The target is the bacterial UPF0367 protein Pro_0144: MYLIELALKLSPLPLSVQRKKLEDAKALYNQLKESLKKGDPRLLEISCEQVEDKKIAVLVSEVLAVQMYEKTAGAGGNRRPGFSFDE

The starting antibody Fv, numbered sequentially along each chain: VH: QVQLVQSGAEVKKPGSSVKVSCKASGGTFSDVAISWVRQAPGQGLEYLGYIDVSTGVANYNEKFKGRVTITADKSTSTAYMELSSLRSEDTAVYYCARSPKNKGITTFGLDVWGQGTMVTVSS VL: DVVMTQSPLSLPVTLGQPASISCRSSQSDDDGVFYLFLNWFQQRPGQSPRRLIYKASNRDSGVPDRFSGSGSGTDFTLKISRVEAEDVGVYYCMQGFQFPRTFGQGTKLEIK

Predicted starting complex, target first:
Amino acid sequence: MYLIELALKLSPLPLSVQRKKLEDAKALYNQLKESLKKGDPRLLEISCEQVEDKKIAVLVSEVLAVQMYEKTAGAGGNRRPGFSFDE
Amino acid sequence: QVQLVQSGAEVKKPGSSVKVSCKASGGTFSDVAISWVRQAPGQGLEYLGYIDVSTGVANYNEKFKGRVTITADKSTSTAYMELSSLRSEDTAVYYCARSPKNKGITTFGLDVWGQGTMVTVSS
Amino acid sequence: DVVMTQSPLSLPVTLGQPASISCRSSQSDDDGVFYLFLNWFQQRPGQSPRRLIYKASNRDSGVPDRFSGSGSGTDFTLKISRVEAEDVGVYYCMQGFQFPRTFGQGTKLEIK
């Protein structure tokens, strides 16, 4: 399971969606990078494979960064699974 | 079976506008992108832009410098392309083509094409 | 814009013989996923384009198995194992990765 996170210019809380296959996660990540480079489309709507009713709609101009990583299972609290955006 | 049926041929004078329709049948219209592609006589294929039908947001090839407008009407399952300030070099067959979206994203594969609409611009 | 370059632009072929069409992109991506956005189209004389191959190597429904696609990075190939009379037409590659989507110049396949 792979997480794609979008950091927003004016919000401390990232938006995220999940993809089951690495190839699909890489495809989404690279398409998002292209959108950020070009500034298009102006509005992007993405759904999540893990949470069936989860959709995000984002103004591309308001995205600061995109990251992709494998979601690790929580192993009882000794190691934080994934990343946290506290700032 | 998904089909895209376009409006009929048009003859236009320079400086006018043309609006071509593209009606979808036999499949979903709400979760696709509709692209427009043109082909001048004896030439290759040129991409004009697309509309994401679910968001209503269109994106245009910069080469057309604001002359192209792409819209969609979900209630009639019809996309439209309007080209203004027509020039003789805009004489071409105009195609609509569909790409399904998968989880909000598409690879723009253009899996179904309309039959094409000939637009002739002559004085 | 991503430039897609096809070779050859004219391809005379004897019936029953193989044909090969090359497509090269001016750009790729860092993760090797550009091929997921690489498509091949056939345009028979007087007809609309028809998709043959998507994701560089996947045949569309109803496309004969004599058509195959391959490639990765910036270099892609469409092959026809045995050319038939109905294969006459113009073949285009297209990238869906970066806006605007761009096509190769086309390869005109003719029976000699």
């Amino acid at each position: 399971m792979y997480l794609i996170e979008l950091a927003l210019k004016l919000s401390p809380l990232p938006l995220s969606v999940q993809r089951k296959k690495l190839e699909d996660a890489k495809a989404l990540y690279n398409q998002l990078k292209e959108s950020l480079k070009k500034g298009d489309p102006r509005l992007l709507e993405i759904s999540c494979e893990q949470v069936e009713d989860k959709k995000i709609a984002v103004l591309v101009s308001e995205v600061l960064a995109v990251q992709m990583y494998e979601k690790t299972a929580g192993a009882g609290g000794n190691r934080r699974p994934g990343f946290s955006f506290d700032e | 079976q998904v089909q895209l049926v376009q409006s009929g041929a048009e003859v236009k004078k320079p400086g006018s506008s043309v609006k071509v329709s593209c009606k979808a049948s036999g499949g979903t219209f709400s979760d696709v992108a509709i692209s427009w592609v043109r082909q001048a006589p004896g030439q290759g294929l040129e991409y004009l832009g697309y509309i994401d039908v679910s968001t209503g947001v269109a994106n245009y090839n910069e080469k057309f410098k604001g002359r192209v407008t792409i819209t969609a009407d979900k209630s009639t399952s019809t996309a439209y392309m309007e080209l203004s300030s027509l020039r003789s070099e805009d004489t071409a067959v105009y195609y609509c083509a569909r790409s399904p979206k998968n989880k909000g994203i598409t690879t723009f594969g253009l899996d179904v094409w309309g039959q094409g609409t000939m637009v002739t611009v002559s004085s | 814009d991503v430039v897609m370059t096809q070779s050859p632009l004219s391809l005379p072929v004897t019936l029953g013989q193989p044909a090969s069409i090359s497509c090269r992109s001016s750009q790729s991506d860092d993760d090797g996923v550009f091929y997921l956005f690489l498509n091949w189209f056939q345009q028979r004389p007087g007809q609309s384009p028809r998709r043959l191959i998507y994701k560089a190597s996947n045949r569309d429904s109803g496309v004969p198995d004599r058509f195959s696609g391959s490639g990765s990075g910036t270099d892609f190939t469409l092959k026809i194992s045995r050319v038939e009379a109905e294969d006459v037409g113009v073949y285009y590659c297209m990238q869906g990765f970066q806006f605007p989507r761009t096509f190769g110049q086309g390869t005109k396949l003719e029976i000699k």

None of these binders has been made or tested, so all structures and binding effects are predictions.

## Design 1

Does heavy Y50R leave the antibody binding better or worse than the starting design, which serves as the reference?

Far worse, by prediction. Heavy Tyr50 in CDR-H2 only grazes target Pro41, yet with arginine the complex cannot be modelled reliably. So faint a contact does not explain the loss.

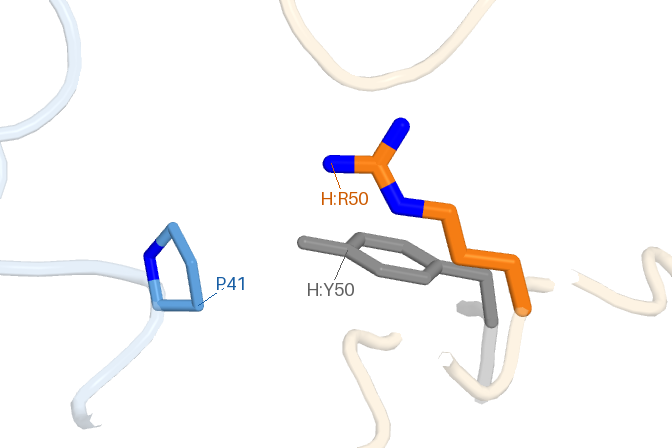
Heavy Y50R is shown with the old side chain in gray, the new one in orange and target Pro41 in blue. These views use one predicted model apiece and draw its polar contacts as dashes; a bond that most other predictions lack is treated as absent in the text.

## Design 2

Is binding gained or reduced with heavy T55L?

Predicted binding is gained. In CDR-H2, heavy Thr55 touches only target Leu43, whereas leucine lies against target Leu43, Leu44 and Glu45. The larger nonpolar side chain probably buries more of this partly hydrophobic strand. This design becomes the reference.

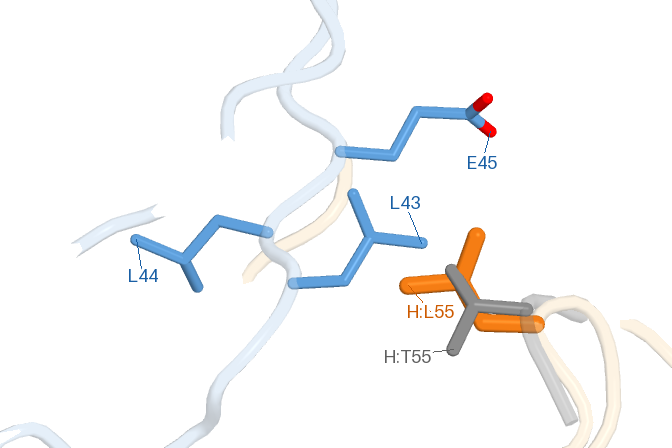
Heavy T55L is shown with target Leu43, Leu44 and Glu45.

## Design 3

Which word fits binding with heavy L55H, light D31N and light Y35N together: stronger or weaker?

Much weaker, as modelled. In the reference, heavy Leu55 covers the target strand, while in CDR-L1 light Asp31 and Tyr35 hydrogen-bond to target Asn30 and Glu23, respectively. The variant finds no dependable placement, and no single substitution can be blamed.

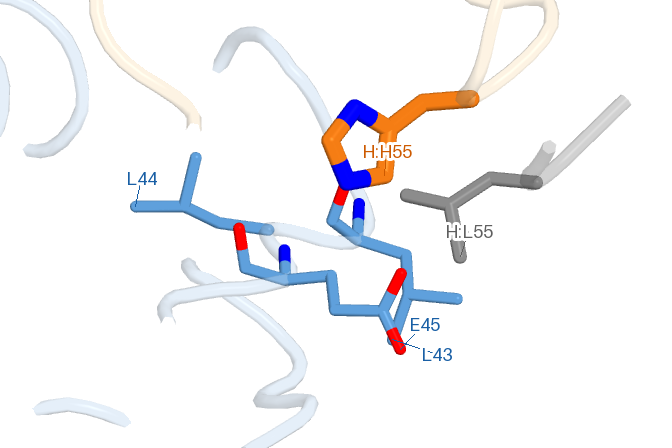
Heavy L55H appears beside target Leu43, Leu44 and Glu45.

## Design 4

Is the effect of light Y35D on affinity positive, negative or null?

The computed effect is negative. Light Tyr35 hydrogen-bonds to target Glu23, but the much shorter aspartate holds no lasting contact. A salt bridge between light Asp30 and target Lys33 also disappears. The reference stands.

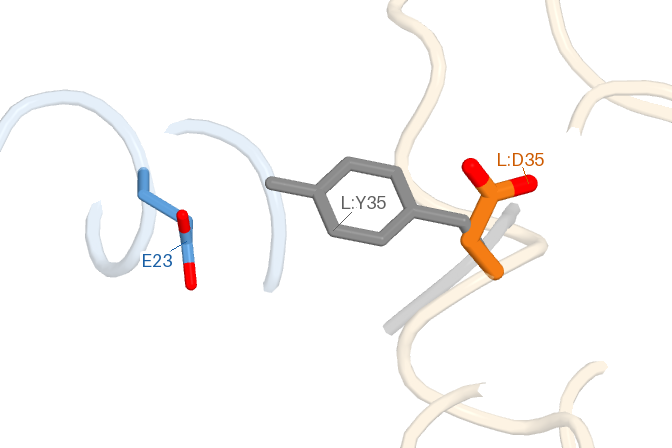
Light Y35D is shown with target Glu23.

## Design 5

With heavy I105F, does the antibody bind the target better or worse than the reference does?

Neither; predicted binding is about equal. Heavy Ile105 in CDR-H3 rests on target Leu28, and phenylalanine extends that contact to Ala27 and Gln31 on the same helix. However, heavy Lys103 stops packing against target Arg19 and Glu49, which may cancel the gain. Isoleucine stays.

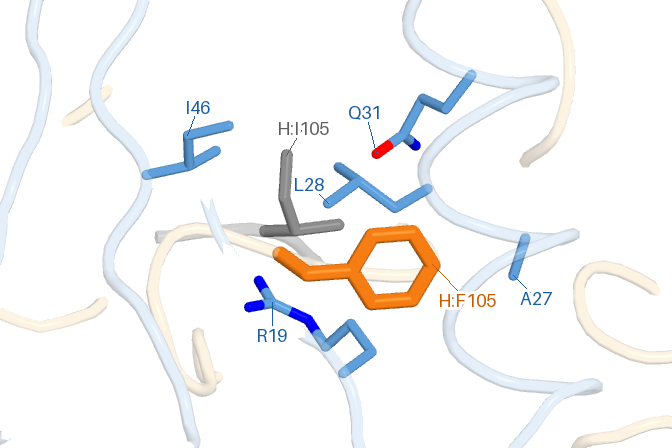
Heavy I105F appears with target Arg19, Ala27, Leu28, Gln31 and Ile46.

## Design 6

With light L36K, is binding gained or reduced?

Sharply reduced, in the prediction. Light Leu36 in CDR-L1 sits against target Glu23, and the lysine variant yields no trustworthy complex. Although a nearby acid might seem to invite a positive charge, the position probably depends on nonpolar packing.

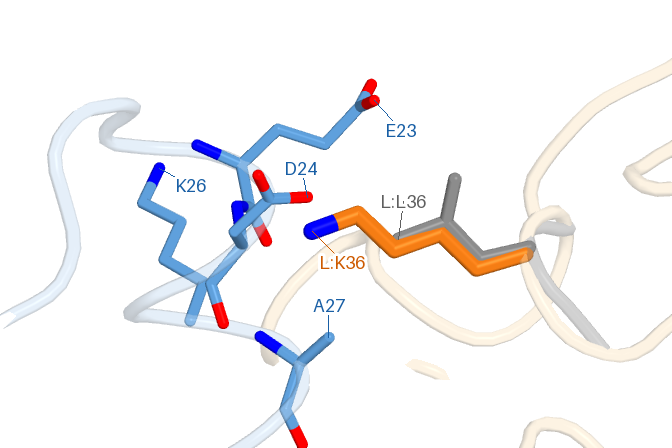
Light L36K is laid onto the earlier design's pose, with target Glu23, Asp24, Lys26 and Ala27.

## Design 7

Is the light D29Q variant's binding stronger or weaker?

Weaker, as computed. Light Asp29 in CDR-L1 just brushes target Asn30, and glutamine keeps no stable contact. Heavy Lys101 gains a salt bridge to target Glu45, but light Asp30 loses its own to target Lys33. Light Asp29 may therefore help position its neighbor.

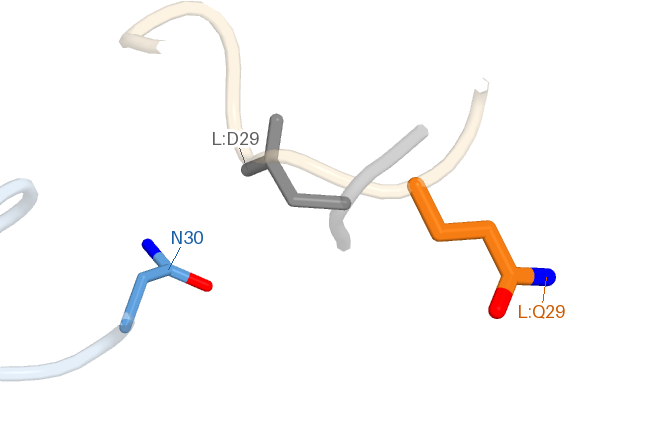
Light D29Q is shown with target Asn30.

## Design 8

Does light D31N have a positive, negative or null effect on affinity?

Strongly negative, by prediction. Light Asp31 lies against target Lys26 and hydrogen-bonds to target Asn30; with asparagine, no convincing binding arrangement emerges. The two side chains are similar in size, which suggests that the negative charge near the lysine matters. This substitution could alone account for the loss in design 3.

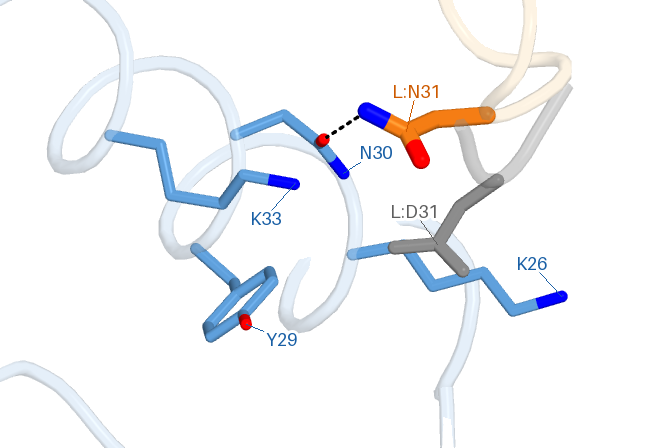
Light D31N appears with target Lys26, Tyr29, Asn30 and Lys33.

## Design 9

With light Y35K, does the antibody bind better or worse than the reference?

Neither; modelled binding looks about equal, and tyrosine stays. Lysine gives up the hydrogen bond to target Glu23 without finding a steady partner, and light Asp30 loses its bridge to target Lys33. Aspartate at light position 35 suffers the same losses but fares worse, so these contacts do not explain the difference.

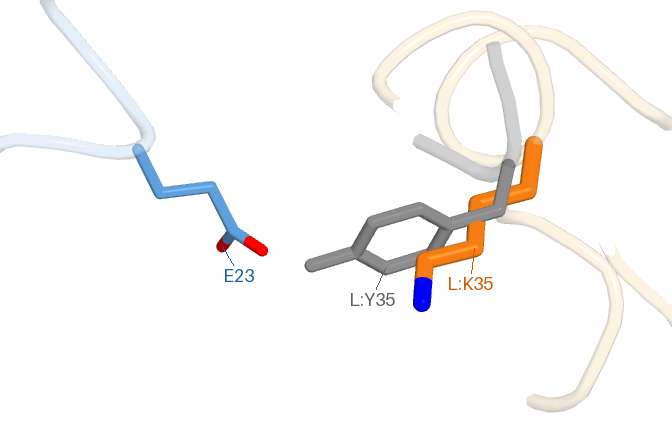
Light Y35K is shown with target Glu23.

## Design 10

Is binding gained or reduced when heavy L55K, heavy G104Y and light D30E are combined?

Predicted binding is greatly reduced. In the reference, heavy Leu55 covers target Leu43 through Glu45, heavy Gly104 in CDR-H3 skims target Glu45 through Ser47, and light Asp30 pairs with target Lys33. The variant cannot be placed with confidence. Lost packing, crowding by tyrosine and a displaced salt bridge are all plausible, but cannot be separated.

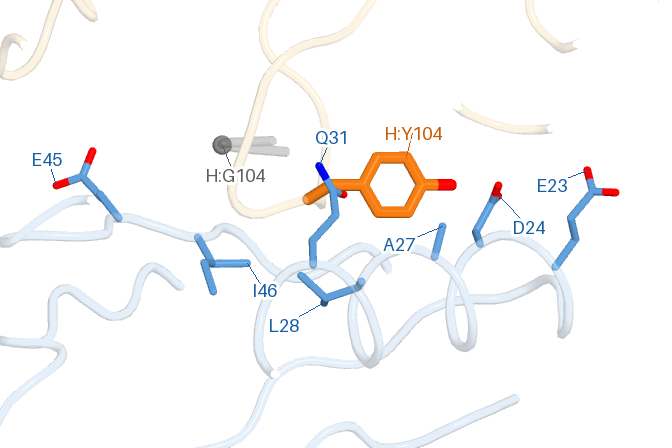
Heavy G104Y is laid onto the earlier design's pose, among target residues including Asp24, Ala27, Leu28, Glu45 and Ile46.

## Design 11

Which describes binding with heavy T106F: stronger or weaker?

Weaker, in the model. Phenylalanine keeps this CDR-H3 position's backbone hydrogen bond to target Gln31 and adds packing against target Pro41 and Leu44. Heavy Asp31 and Lys101 gain salt bridges to target Lys55 and Glu45, respectively, and heavy Ile105 reaches target Leu32. However, heavy Lys103 loses its packing against target Arg19 and its backbone pairing with target Ser47. The ring may shift the loop at a cost the new contacts cannot repay.

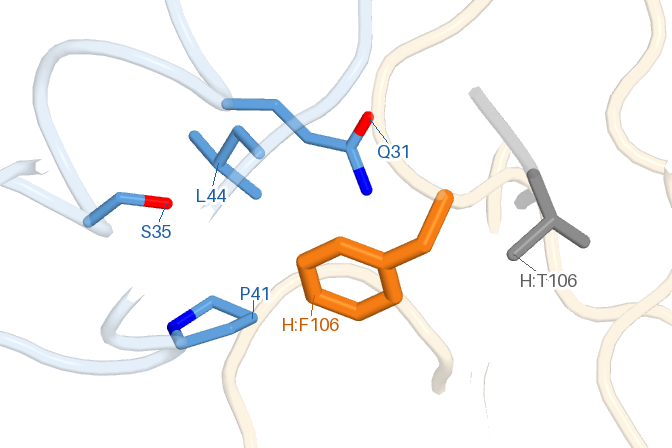
Heavy T106F appears with target Gln31, Ser35, Pro41 and Leu44.

## Design 12

Is the effect of heavy Y50A on affinity positive, negative or null?

The expected effect is strongly negative. Alanine replaces a ring that scarcely meets target Pro41, yet the bound arrangement becomes uncertain. Since arginine also fares badly here, heavy Tyr50 may support the shape of the antibody's own binding surface.

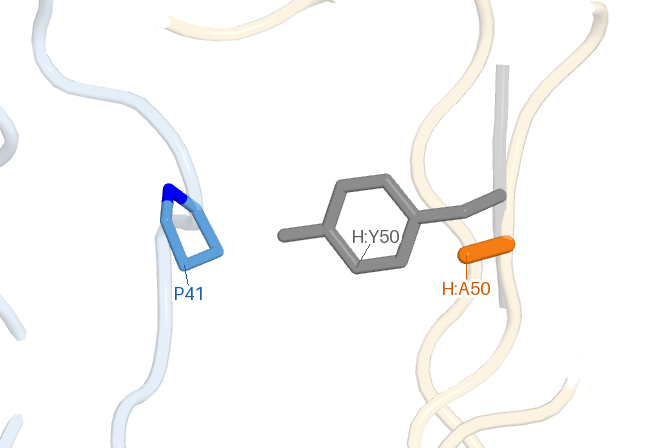
Heavy Y50A is shown with target Pro41.

## Design 13

Does the light D31E variant bind the target better or worse than the reference does?

Worse, by prediction. Glutamate still touches target Asn30 but lacks aspartate's hydrogen bond to it and its contact with target Lys26. The bridge from light Asp30 to target Lys33 also goes. Together with light D31N, this suggests that the site needs both the charge and the short reach of aspartate.

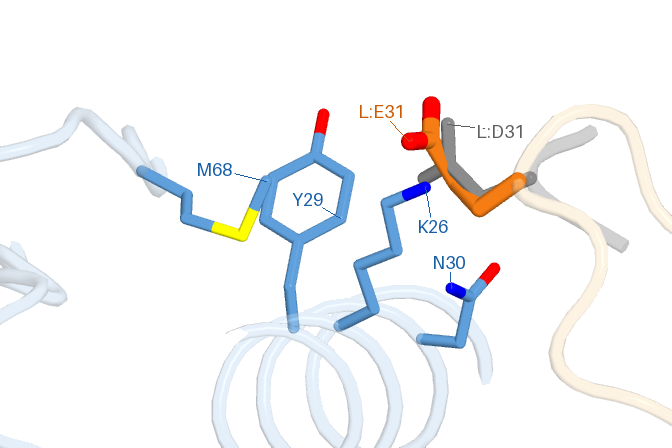
Light D31E appears with target Lys26, Tyr29, Asn30 and Met68.

## Design 14

Is binding gained or reduced with heavy N59R?

Computed binding is reduced. Heavy Asn59 in CDR-H2 nestles against target Asp40 and Pro41. Arginine keeps both contacts and adds a salt bridge to that aspartate and a hydrogen bond to its backbone, while heavy Ser54 and Lys101 gain polar contacts with target Glu45.

However, arginine brings its positive charge close to target Lys38, and light Asp30, Asp31 and Gln98 lose contacts with target Lys33, Lys26 and Lys38, respectively. Repulsion and a loosened light chain probably outweigh the gains.

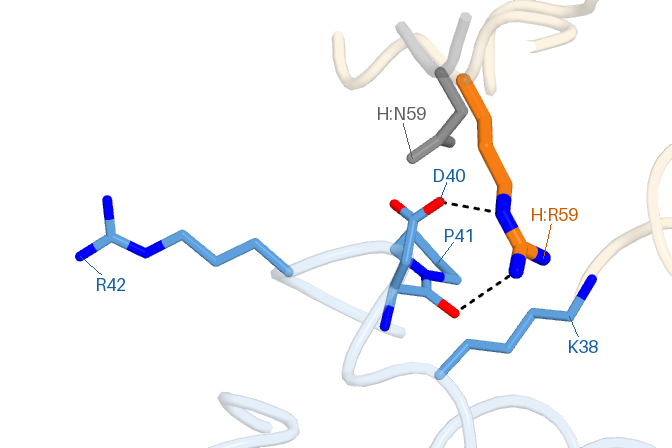
Heavy N59R is shown with target Lys38, Asp40, Pro41 and Arg42.

## Design 15

Is binding stronger or weaker with heavy I105Y, light V33A and light F97S together?

Far weaker, by prediction. In the reference, heavy Ile105 meets target Leu28, light Val33 in CDR-L1 meets target Lys26 and Asn30, and light Phe97 in CDR-L3 meets target Asn30 and Glu34. The variant gives no reliable complex. Shrinking two side chains may strip packing from the target helix, though the tyrosine could also contribute.

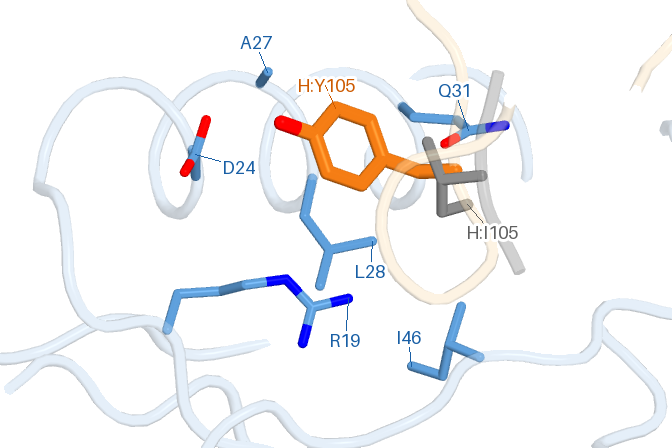
Heavy I105Y appears with target Arg19, Asp24, Ala27, Leu28, Gln31 and Ile46.

## Design 16

Does light F97L have a positive, negative or null effect on affinity?

Positive, as modelled. Leucine keeps phenylalanine's contacts with target Asn30 and Glu34 and adds target Gln31. Neighboring light Gln98 trades its hydrogen bond to target Glu34 for packing and leaves target Lys38. A branched side chain may fit this helix more closely than a flat ring. This design, which also carries heavy T55L, becomes the reference.

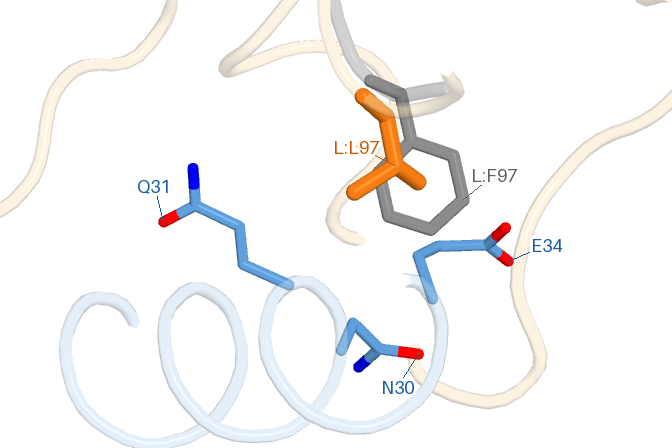
Light F97L is shown with target Asn30, Gln31 and Glu34.

## Design 17

With heavy G104V, light Y35E and light Q98A together, does the antibody bind better or worse than the reference?

Better, in the prediction. Where heavy Gly104 only skims the target, valine packs against target Asp24 and Glu49 and makes a backbone hydrogen bond to target Arg19. Light Glu35 lacks tyrosine's bond to target Glu23 and has no steady partner, while light Ala98 keeps only a trace of glutamine's contact with target Glu34.

Elsewhere, heavy Ile105 and light Val33 reach target Ala27, and light Gln27 hydrogen-bonds to target Glu34. Heavy Lys103 loses its packing against target Arg19 and Glu49 and its backbone pairing with target Ser47. Valine may take over part of that role, but no substitution can be credited alone. All three pass into the new reference.

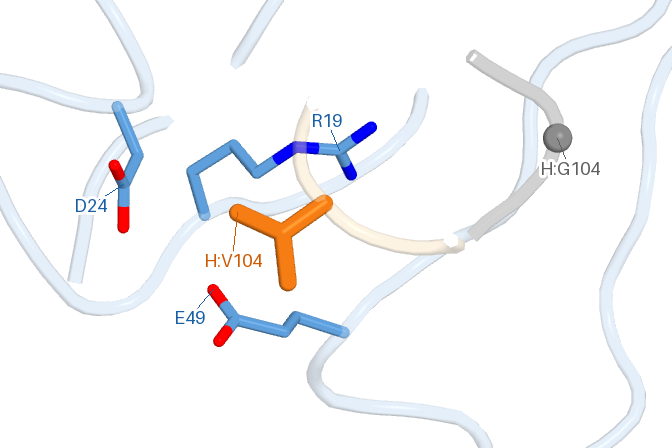
Heavy G104V appears with target Arg19, Asp24 and Glu49, with the old binder laid onto the new pose.

## Design 18

With heavy N59G, is binding gained or reduced?

Greatly reduced, as computed. Heavy Asn59 hydrogen-bonds to target Asp40 and rests against it and target Pro41, whereas glycine hardly reaches the aspartate. Light Phe99 gains contact with target Asp40, but heavy Leu55 slips off target Leu43. Removing the side chain probably costs an anchor and may loosen CDR-H2. The reference stands.

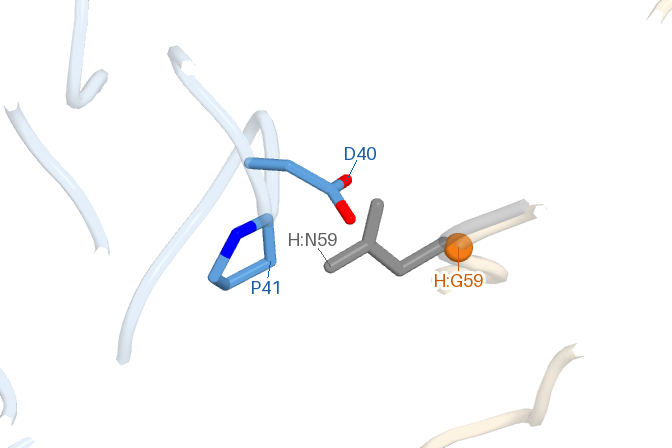
Heavy N59G is shown with target Asp40 and Pro41.

## What the predictions favor

Design 17 ranks highest, carrying heavy T55L and G104V with light Y35E, F97L and Q98A. Its predicted binding is far better than the starting design's, and its interface is modelled with moderate confidence.

Its sequence is: VH: QVQLVQSGAEVKKPGSSVKVSCKASGGTFSDVAISWVRQAPGQGLEYLGYIDVSLGVANYNEKFKGRVTITADKSTSTAYMELSSLRSEDTAVYYCARSPKNKVITTFGLDVWGQGTMVTVSS VL: DVVMTQSPLSLPVTLGQPASISCRSSQSDDDGVFELFLNWFQQRPGQSPRRLIYKASNRDSGVPDRFSGSGSGTDFTLKISRVEAEDVGVYYCMQGLAFPRTFGQGTKLEIK

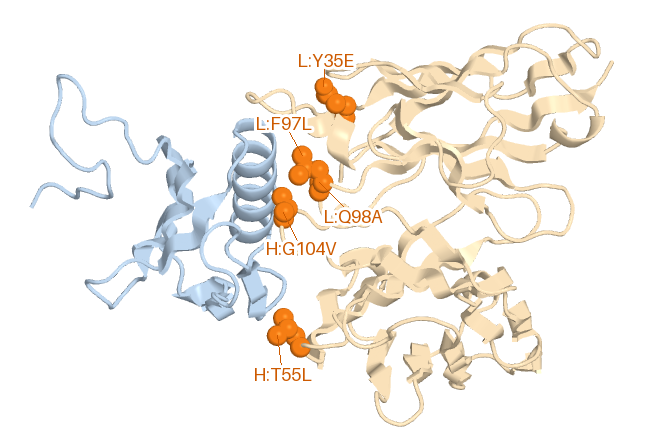
The final complex shows the target in pale blue and the binder in pale orange, with side chains that differ from the start as orange spheres.

Along the target helix from Glu23 to Glu34, the predictions favor nonpolar packing from light Val33, Leu36, Phe37 and Leu97 and heavy Ile105. They also favor a short acid, light Asp31, beside target Lys26 and Asn30. The hydrogen bond from light position 35 appears dispensable, although replacements there fare differently.

On the target strand from Leu43 to Glu45, leucine is preferred to threonine at heavy position 55. The adjoining target loop at Asp40 and Pro41 suits the neutral, polar heavy Asn59. CDR-H3 supplies backbone hydrogen bonds to target Arg19 and Gln31, with heavy Val104 supported only as part of a combination.

The predictions argue against replacing heavy Tyr50 or light Asp29 merely because their contacts look slight, and against neutralizing or lengthening light Asp31. They also disfavor positive charge at light position 36 or heavy position 59, glycine at heavy position 59, and a bulky ring at heavy position 106. A larger side chain can add contacts and still lower predicted affinity, so each gain needs weighing against what the rest of the interface loses.